# Mutations in a minibinder against a DUF427 domain-containing protein

The binder covered a patch of the DUF427 domain-containing protein from Rhodobacterales where a short helical stretch met several strands and loops. This surface combined nonpolar side chains, accessible backbone groups and scattered charges. All structures and binding outcomes described here were computed rather than measured.

Target sequence: MDHAITLRKAGGTWTLRAGGAVLAESTTALELTEKNAPPQIYFPCRDVAMALLEPSNHTSHCDHKGTAHYFSIITKSTKLANVASGYANPTEALAAIKDHVTFQTSDQVTVERI

Starting binder sequence: DERLRRLMRRFRREFRRFRRRRRRLRSSPGSGNLARLLRRMEDFERAYLGGNVESFRRWLRQFRIFTRAFEEYFEQ

The two are predicted to dock like this:
């Protein structure tokens, strides 16, 4: 039984702000939409300040996407635990999200089109 | 390729200016994650040594995003 997952170009310019600083800005972000979940914006890693992302030993698994690997964001004053994630080996259907990261939004983490 | 060499010289000059700035910030009283972020900057700068042209372009984009974020955190 398959979940309907749609992957498309997000369009426009997207930014990720964490702890007051812009850590990503991209015109080539992808939007992933799936049943019963908010859309997720995937930033290509080349457009993300990856040096400010600290790899975590946390993982999760989705049969439709693969195994997600998590990162914490290092900000000026704190560490935002496990807010970033990506798929090193996504399923064939979602191969385009390889080398992309998405972010869980909160009062400290904002994803916006500008 | 002479155009590529000029571009690399210009960016190398920008790297030296950034390294001097970073060194001065290490001398200041720490705040929050400053020391941690400075260490990650050092690791990032080290990672380019010996790369090729394509790696240089990727590195340069990463470097600019990182320094912009660092400035927003510590130099407003």

The 76-residue binder met the target through helix 2, the loop before it, and helix 3. Each round mutated the parent, meaning the best design so far, and was judged against it.

1. L37E/I65L/Y73I changed Leu37 in helix 2, which touched target Leu52 and Ile74, and two helix 3 residues: Ile65, against target Leu23 and Asp47 to Ala49, and Tyr73, whose partners included target Ala21 and Lys76. The combination was predicted to be very damaging. No reliable binding arrangement emerged. A charge placed against nonpolar side chains may have been costly, but no single mutation could be blamed.

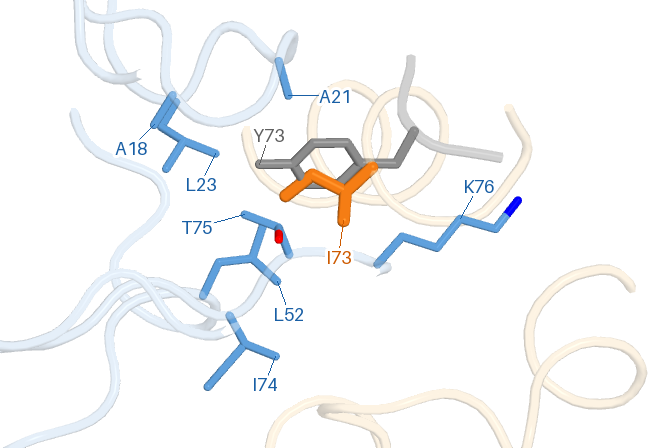
Y73I is shown with the old side chain in gray, the new one in orange and target residues, including Ala18, Ala21 and Lys76, in blue. In every panel, a dashed line is a polar contact in that particular model; some don't hold up in repeat predictions, and the text doesn't count them.

2. R61A/E72D/Y73A altered helix 3, where Arg61 formed a salt bridge with target Asp47, and Glu72 and Tyr73 hydrogen-bonded to the target backbone at Val22 and Ala18, respectively. The calculation strongly disfavored the set. The binder could not be placed with confidence. Tyr73 had now been replaced in both rounds, which hinted at its importance without isolating it.

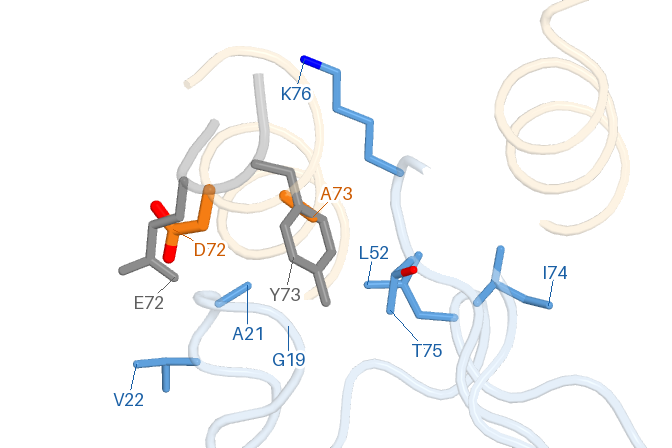
Y73A and E72D appear with target Gly19, Ala21, Val22 and Lys76.

3. F66S replaced a helix 3 ring that rested on target Ala51 and Leu52. It was predicted to destabilize the complex. Serine touched target Ala49 instead, and although binder Tyr73 gained contacts with target Leu23 and Leu52, these apparently could not make up for the ring's nonpolar bulk.

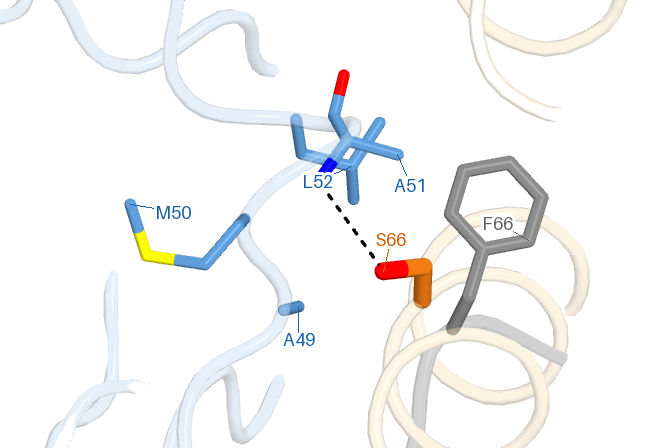
F66S is shown beside target Ala49, Met50, Ala51 and Leu52.

4. R61Q exchanged the arginine that paired with target Asp47 and bonded to the backbone of target Glu25. It was predicted to be harmless, with no real gain, and the parent stayed. Glutamine hydrogen-bonded to target Asp47 and the Arg46 backbone, suggesting that neutral polar contacts could stand in for the salt bridge.

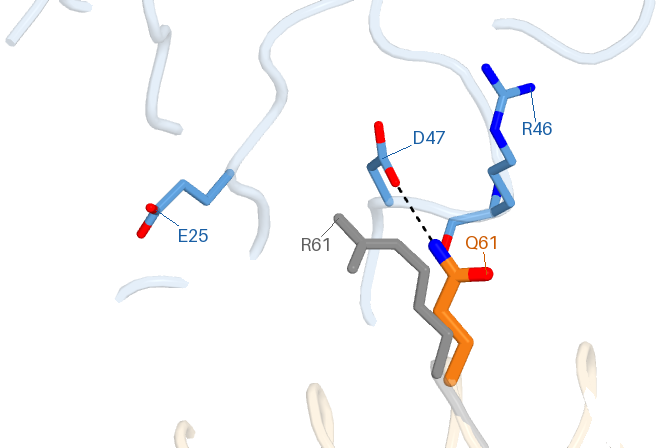
R61Q appears with target Glu25, Arg46 and Asp47.

5. N33W changed the loop asparagine that lay against target Ile74 and Lys76 and hydrogen-bonded to the target backbone at Thr75, Lys76 and Thr78. The variant was expected to be a weaker binder. The binder shifted, tryptophan only grazed target Ala51, and binder Arg36 lost its salt bridge with target Glu54. The large ring probably could not reproduce the small amide's fit.

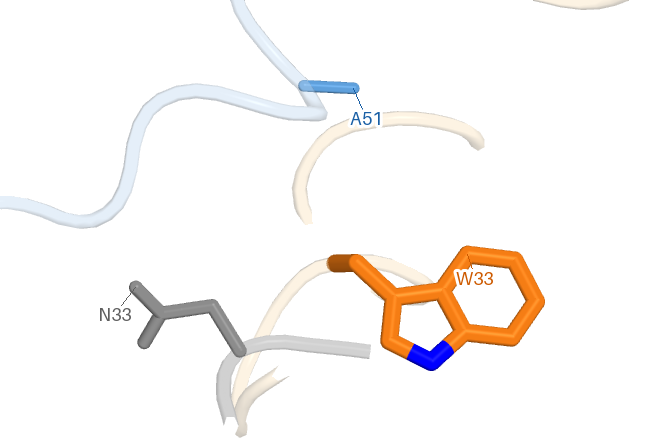
N33W is shown near target Ala51, with the old binder overlaid on the new pose.

6. F44M replaced a helix 2 phenylalanine in contact with target Ala51. It was predicted to be harmful. Methionine found no lasting contact, and binder Asn33 lost its bonds to target Lys76 and Thr78. In this parent, the ring may have helped seat helix 2 and the preceding loop.

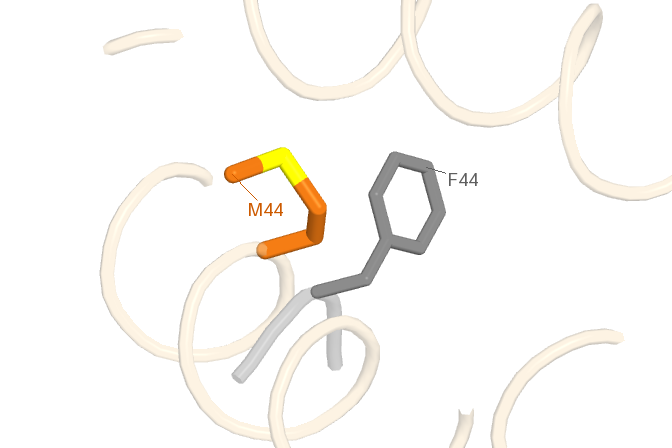
F44M is shown with the old binder overlaid on the new pose and no target residue near enough to draw.

7. Q62I changed the helix 3 glutamine that hydrogen-bonded to the target backbone at Cys45, Arg46, Val48 and Met50. It was predicted to destabilize the complex severely. No dependable placement remained. Isoleucine's side chain cannot form hydrogen bonds, so a polar anchor had probably been lost.

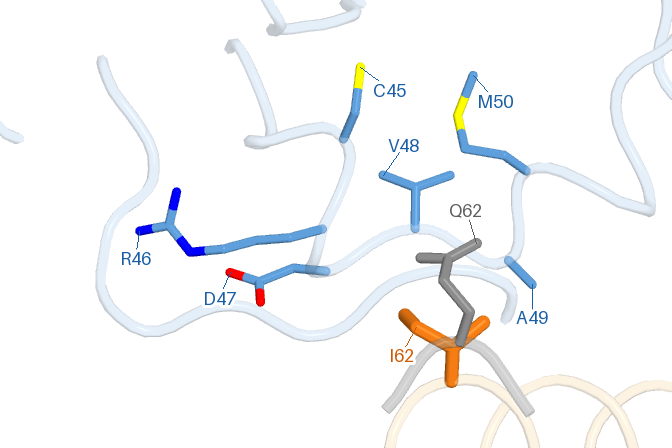
Q62I appears with target residues Cys45 through Met50.

8. F44W/R68G/A69I altered Phe44, against target Ala51, and two helix 3 residues: Arg68, paired with target Glu25, and Ala69, which brushed target Ala21 to Leu23 and Leu52. The set was predicted to be very harmful. The binding geometry became uncertain. Crowding by the larger side chains and a helix loosened by glycine were both plausible causes.

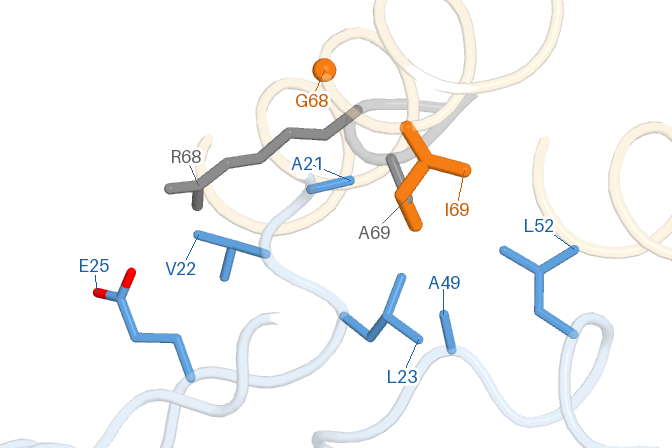
A69I and R68G are shown with target Ala21, Leu23, Glu25 and Leu52.

9. R61N put a short amide in place of the arginine that reached target Glu25 and Asp47. It was predicted to be tolerated, about level with the parent, and was not kept. Like glutamine, asparagine bonded to target Asp47 and the Arg46 backbone, again suggesting that the positive charge was dispensable.

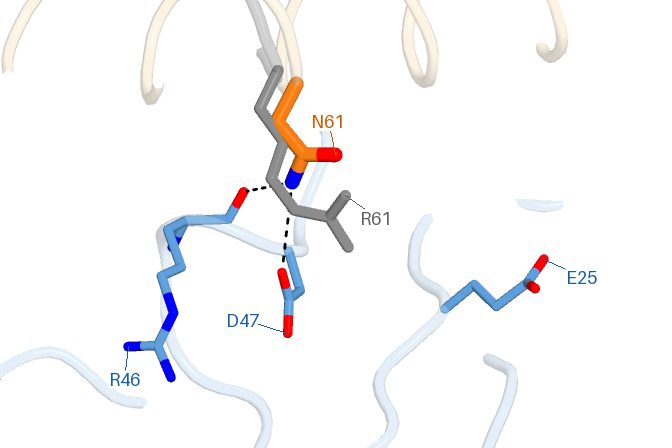
R61N is shown beside target Glu25, Arg46 and Asp47.

10. R58D reversed the charge of a helix 3 residue that had no persistent target contact. It was predicted to be helpful, and the variant became the parent. Asp58 lay against target Arg46, as did binder Gln62, which gave up its backbone bonds to target Arg46 and Val48. Repulsion near the target arginine had probably turned into attraction, though no salt bridge was seen.

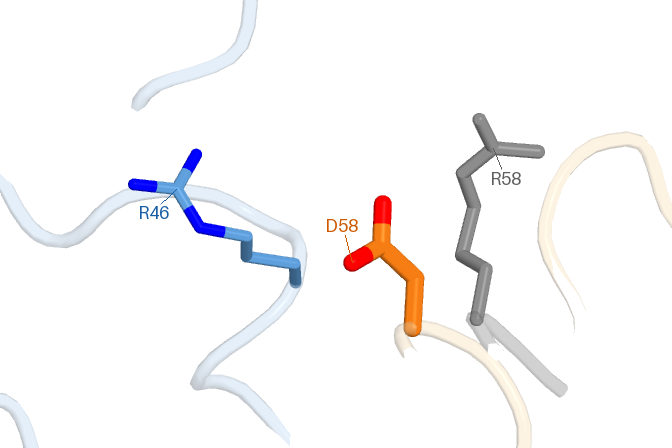
R58D appears with target Arg46.

11. Q62D/A69Y/Y73E changed Gln62, at target Cys45 and Arg46; Ala69, lightly touching the surface around target Leu23; and Tyr73, between target Ala21 and Lys76. The variant was expected to be a much weaker binder. It had no well-defined position on the target. New charges, crowding at binder position 69 and loss of the Tyr73 ring could each have contributed.

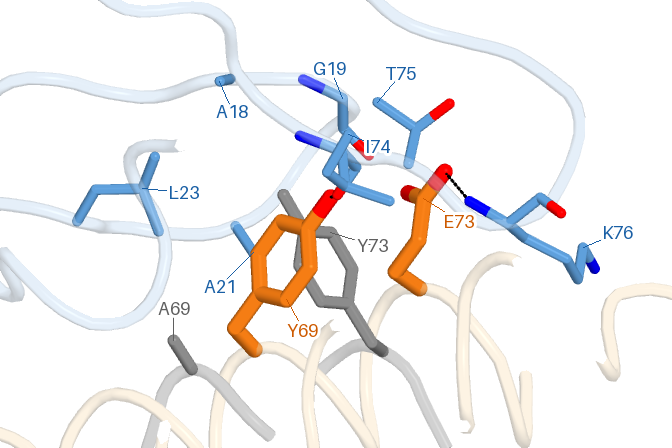
Y73E and A69Y are shown with target Ala18, Ala21, Leu23 and Lys76.

12. G30D added an acidic side chain at a loop glycine that made no regular contact with the target. It was predicted to make little difference, and the parent was retained. Aspartate also failed to engage the target, which probably explained the indifference.

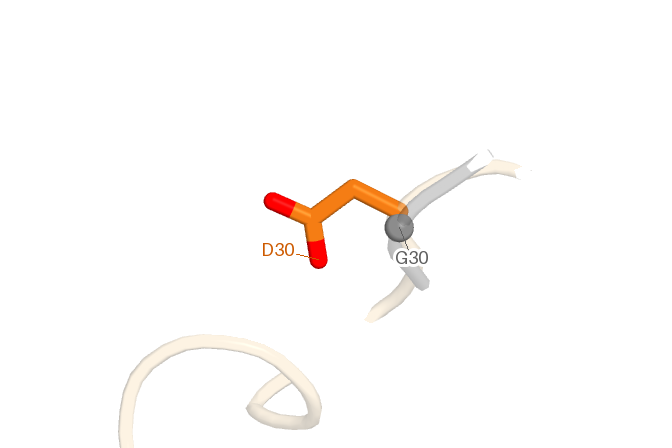
G30D is shown with no target residue close enough to draw.

13. G30D/L37I/R57P combined that loop mutation with changes to Leu37, against target Leu52 and Ile74, and Arg57 in helix 3, which had no stable target partner. The calculation favored the set, and all three were carried forward. Ile37 kept leucine's partners, Asp30 skimmed target Lys76, and Pro57 stayed off the interface. Binder Gln62 gained target Met50 and binder Glu72 paired with target Arg17, while binder Phe66 left target Ala51. A subtle reseating may have helped, but the credit could not be assigned.

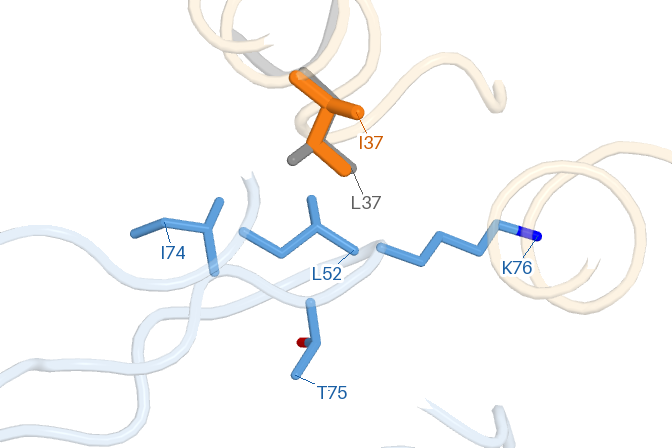
L37I appears with target Leu52, Ile74, Thr75 and Lys76.

14. F44M replaced the ring that, in the new parent, still touched target Ala51. It was predicted to stabilize the complex and was kept. This time methionine held the contact and binder Phe66 regained target Ala51, although binder Glu72 lost its bridge to target Arg17. The contrast with round 6 suggested that the intervening mutations had changed how this flexible side chain could fit.

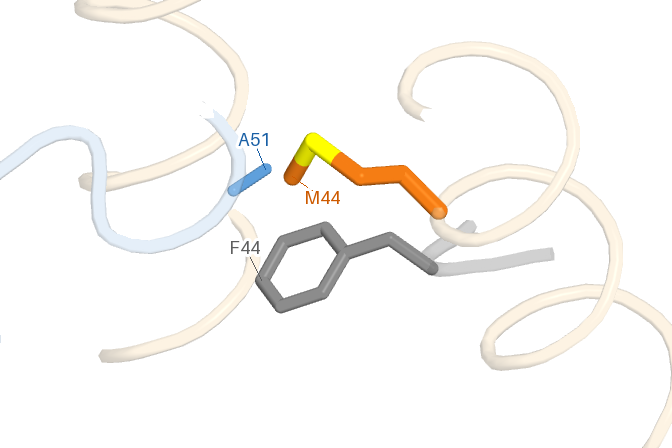
F44M is shown beside target Ala51, with the old binder overlaid on the new pose.

15. Q62S shortened the glutamine that bonded to the backbone of target Cys45 and touched target Arg46 and Met50. The calculation disfavored it. Serine bonded to the target Val48 backbone instead, and binder Arg40 lost a salt bridge with target Glu54. Polarity alone seemed insufficient without glutamine's reach.

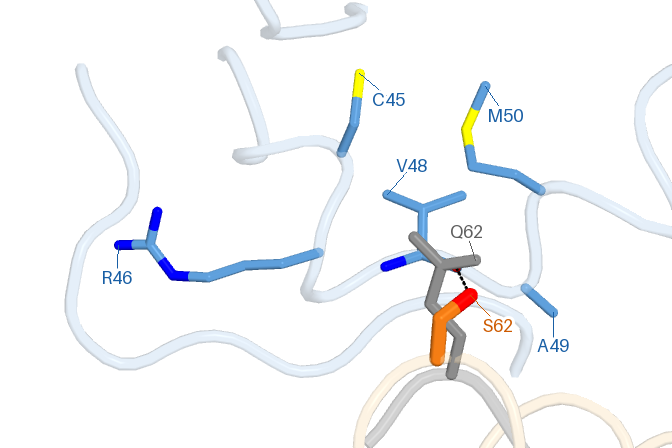
Q62S appears with target Cys45, Arg46, Val48 and Met50.

16. E72Q neutralized the glutamate that rested on target Ala21 and bonded to the target Val22 backbone. It was predicted to be harmless but brought no advantage, so the parent stood. Glutamine preserved both contacts, which apparently did not need a charge.

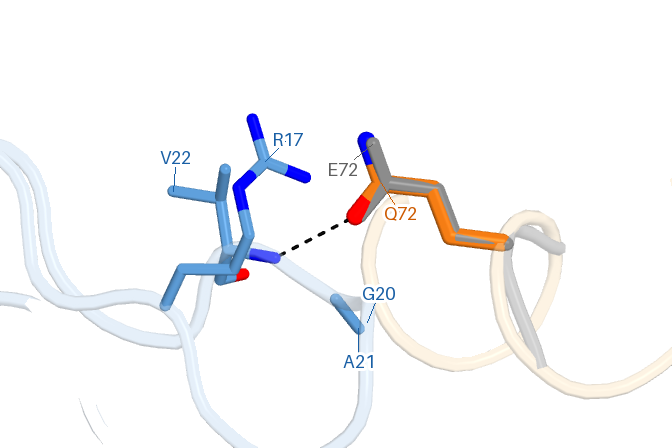
E72Q is shown with target Arg17, Gly20, Ala21 and Val22.

17. N33V replaced the asparagine bonded to the target backbone at Thr75, Lys76 and Thr78. It was predicted to be highly damaging. Valine touched target Ile74 and Lys76 but made none of those bonds, and binder Met44 and Asp58 lost their target contacts. Together with N33W, this suggested that the amide's hydrogen bonds helped position the whole binder.

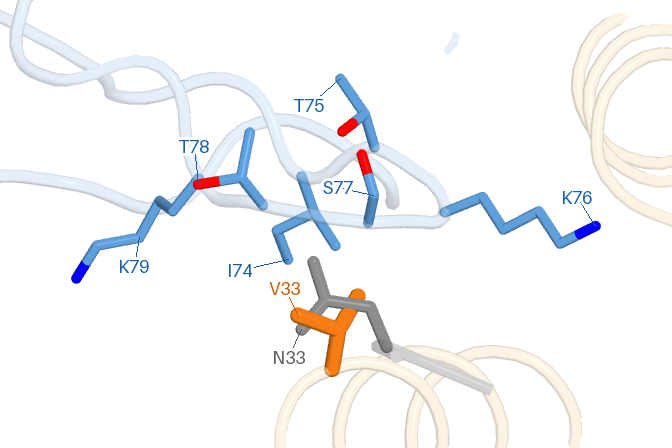
N33V appears with target residues Ile74 through Lys79.

18. R36V/D58N/I65E changed Arg36 in helix 2, against target Ile74 and near target Lys79; Asp58, against target Arg46; and Ile65, against target Leu23, Asp47 and Ala49. The variant was expected to be a far weaker binder. Val36 still touched target Ile74, but Asn58 disengaged and Glu65 kept only target Ala49. Losing the charge beside target Arg46 and adding one to a largely nonpolar site near target Asp47 may both have hurt.

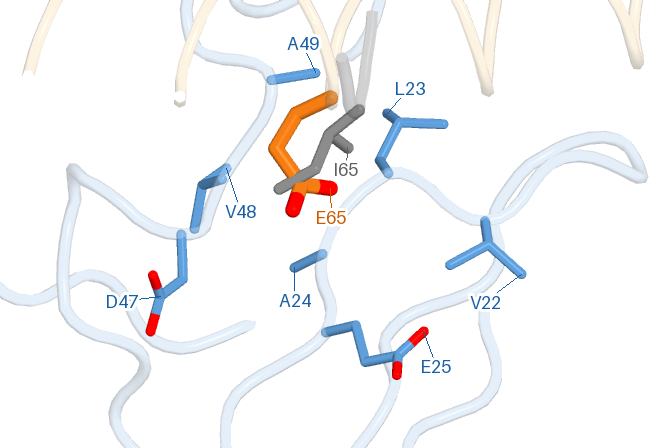
I65E is shown with target Leu23, Glu25, Asp47 and Ala49.

The best design came from round 14 and carried G30D/L37I/F44M/R57P/R58D. The calculation strongly favored it over the starting design, and its interface was predicted with confidence.

Final binder sequence: DERLRRLMRRFRREFRRFRRRRRRLRSSPDSGNLARILRRMEDMERAYLGGNVESFPDWLRQFRIFTRAFEEYFEQ

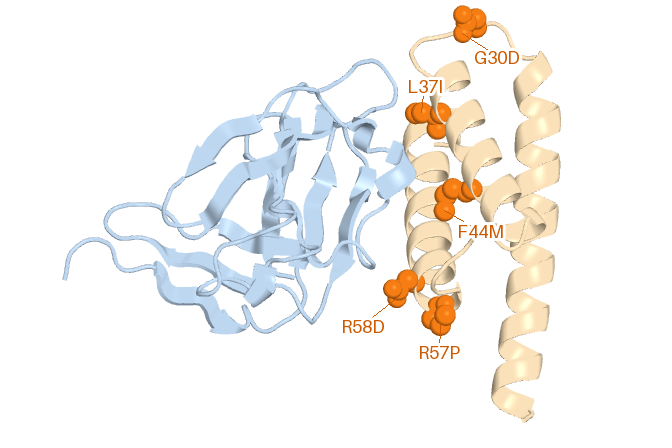
The final complex is shown with the target in pale blue, the binder in pale orange and the side chains that differ from the start as orange spheres.

On this target, the predictions favored amides that bonded to accessible backbone: binder Asn33 at the target's Thr75 to Thr78 loop, and binder Gln62 at target Cys45. They also favored nonpolar cover over target Ala51, Leu52 and Ile74, supplied by binder Phe66, Ile37 and Met44, although methionine helped only in the later parent. Aspartate was preferred to arginine at binder position 58, facing target Arg46. Binder positions 61 and 72 accepted neutral amides.

A nonpolar Ile65, a small Ala69 and an aromatic Tyr73 also appeared worth keeping in the binder, though they were changed only in combinations. On the same limited evidence, the predictions argued against acids at binder positions 37, 65 and 73 and against bulk at 69. Their clearest warnings were against shrinking binder Phe66 or Gln62 to serine and, above all, against replacing binder Asn33 or Gln62 with a nonpolar side chain.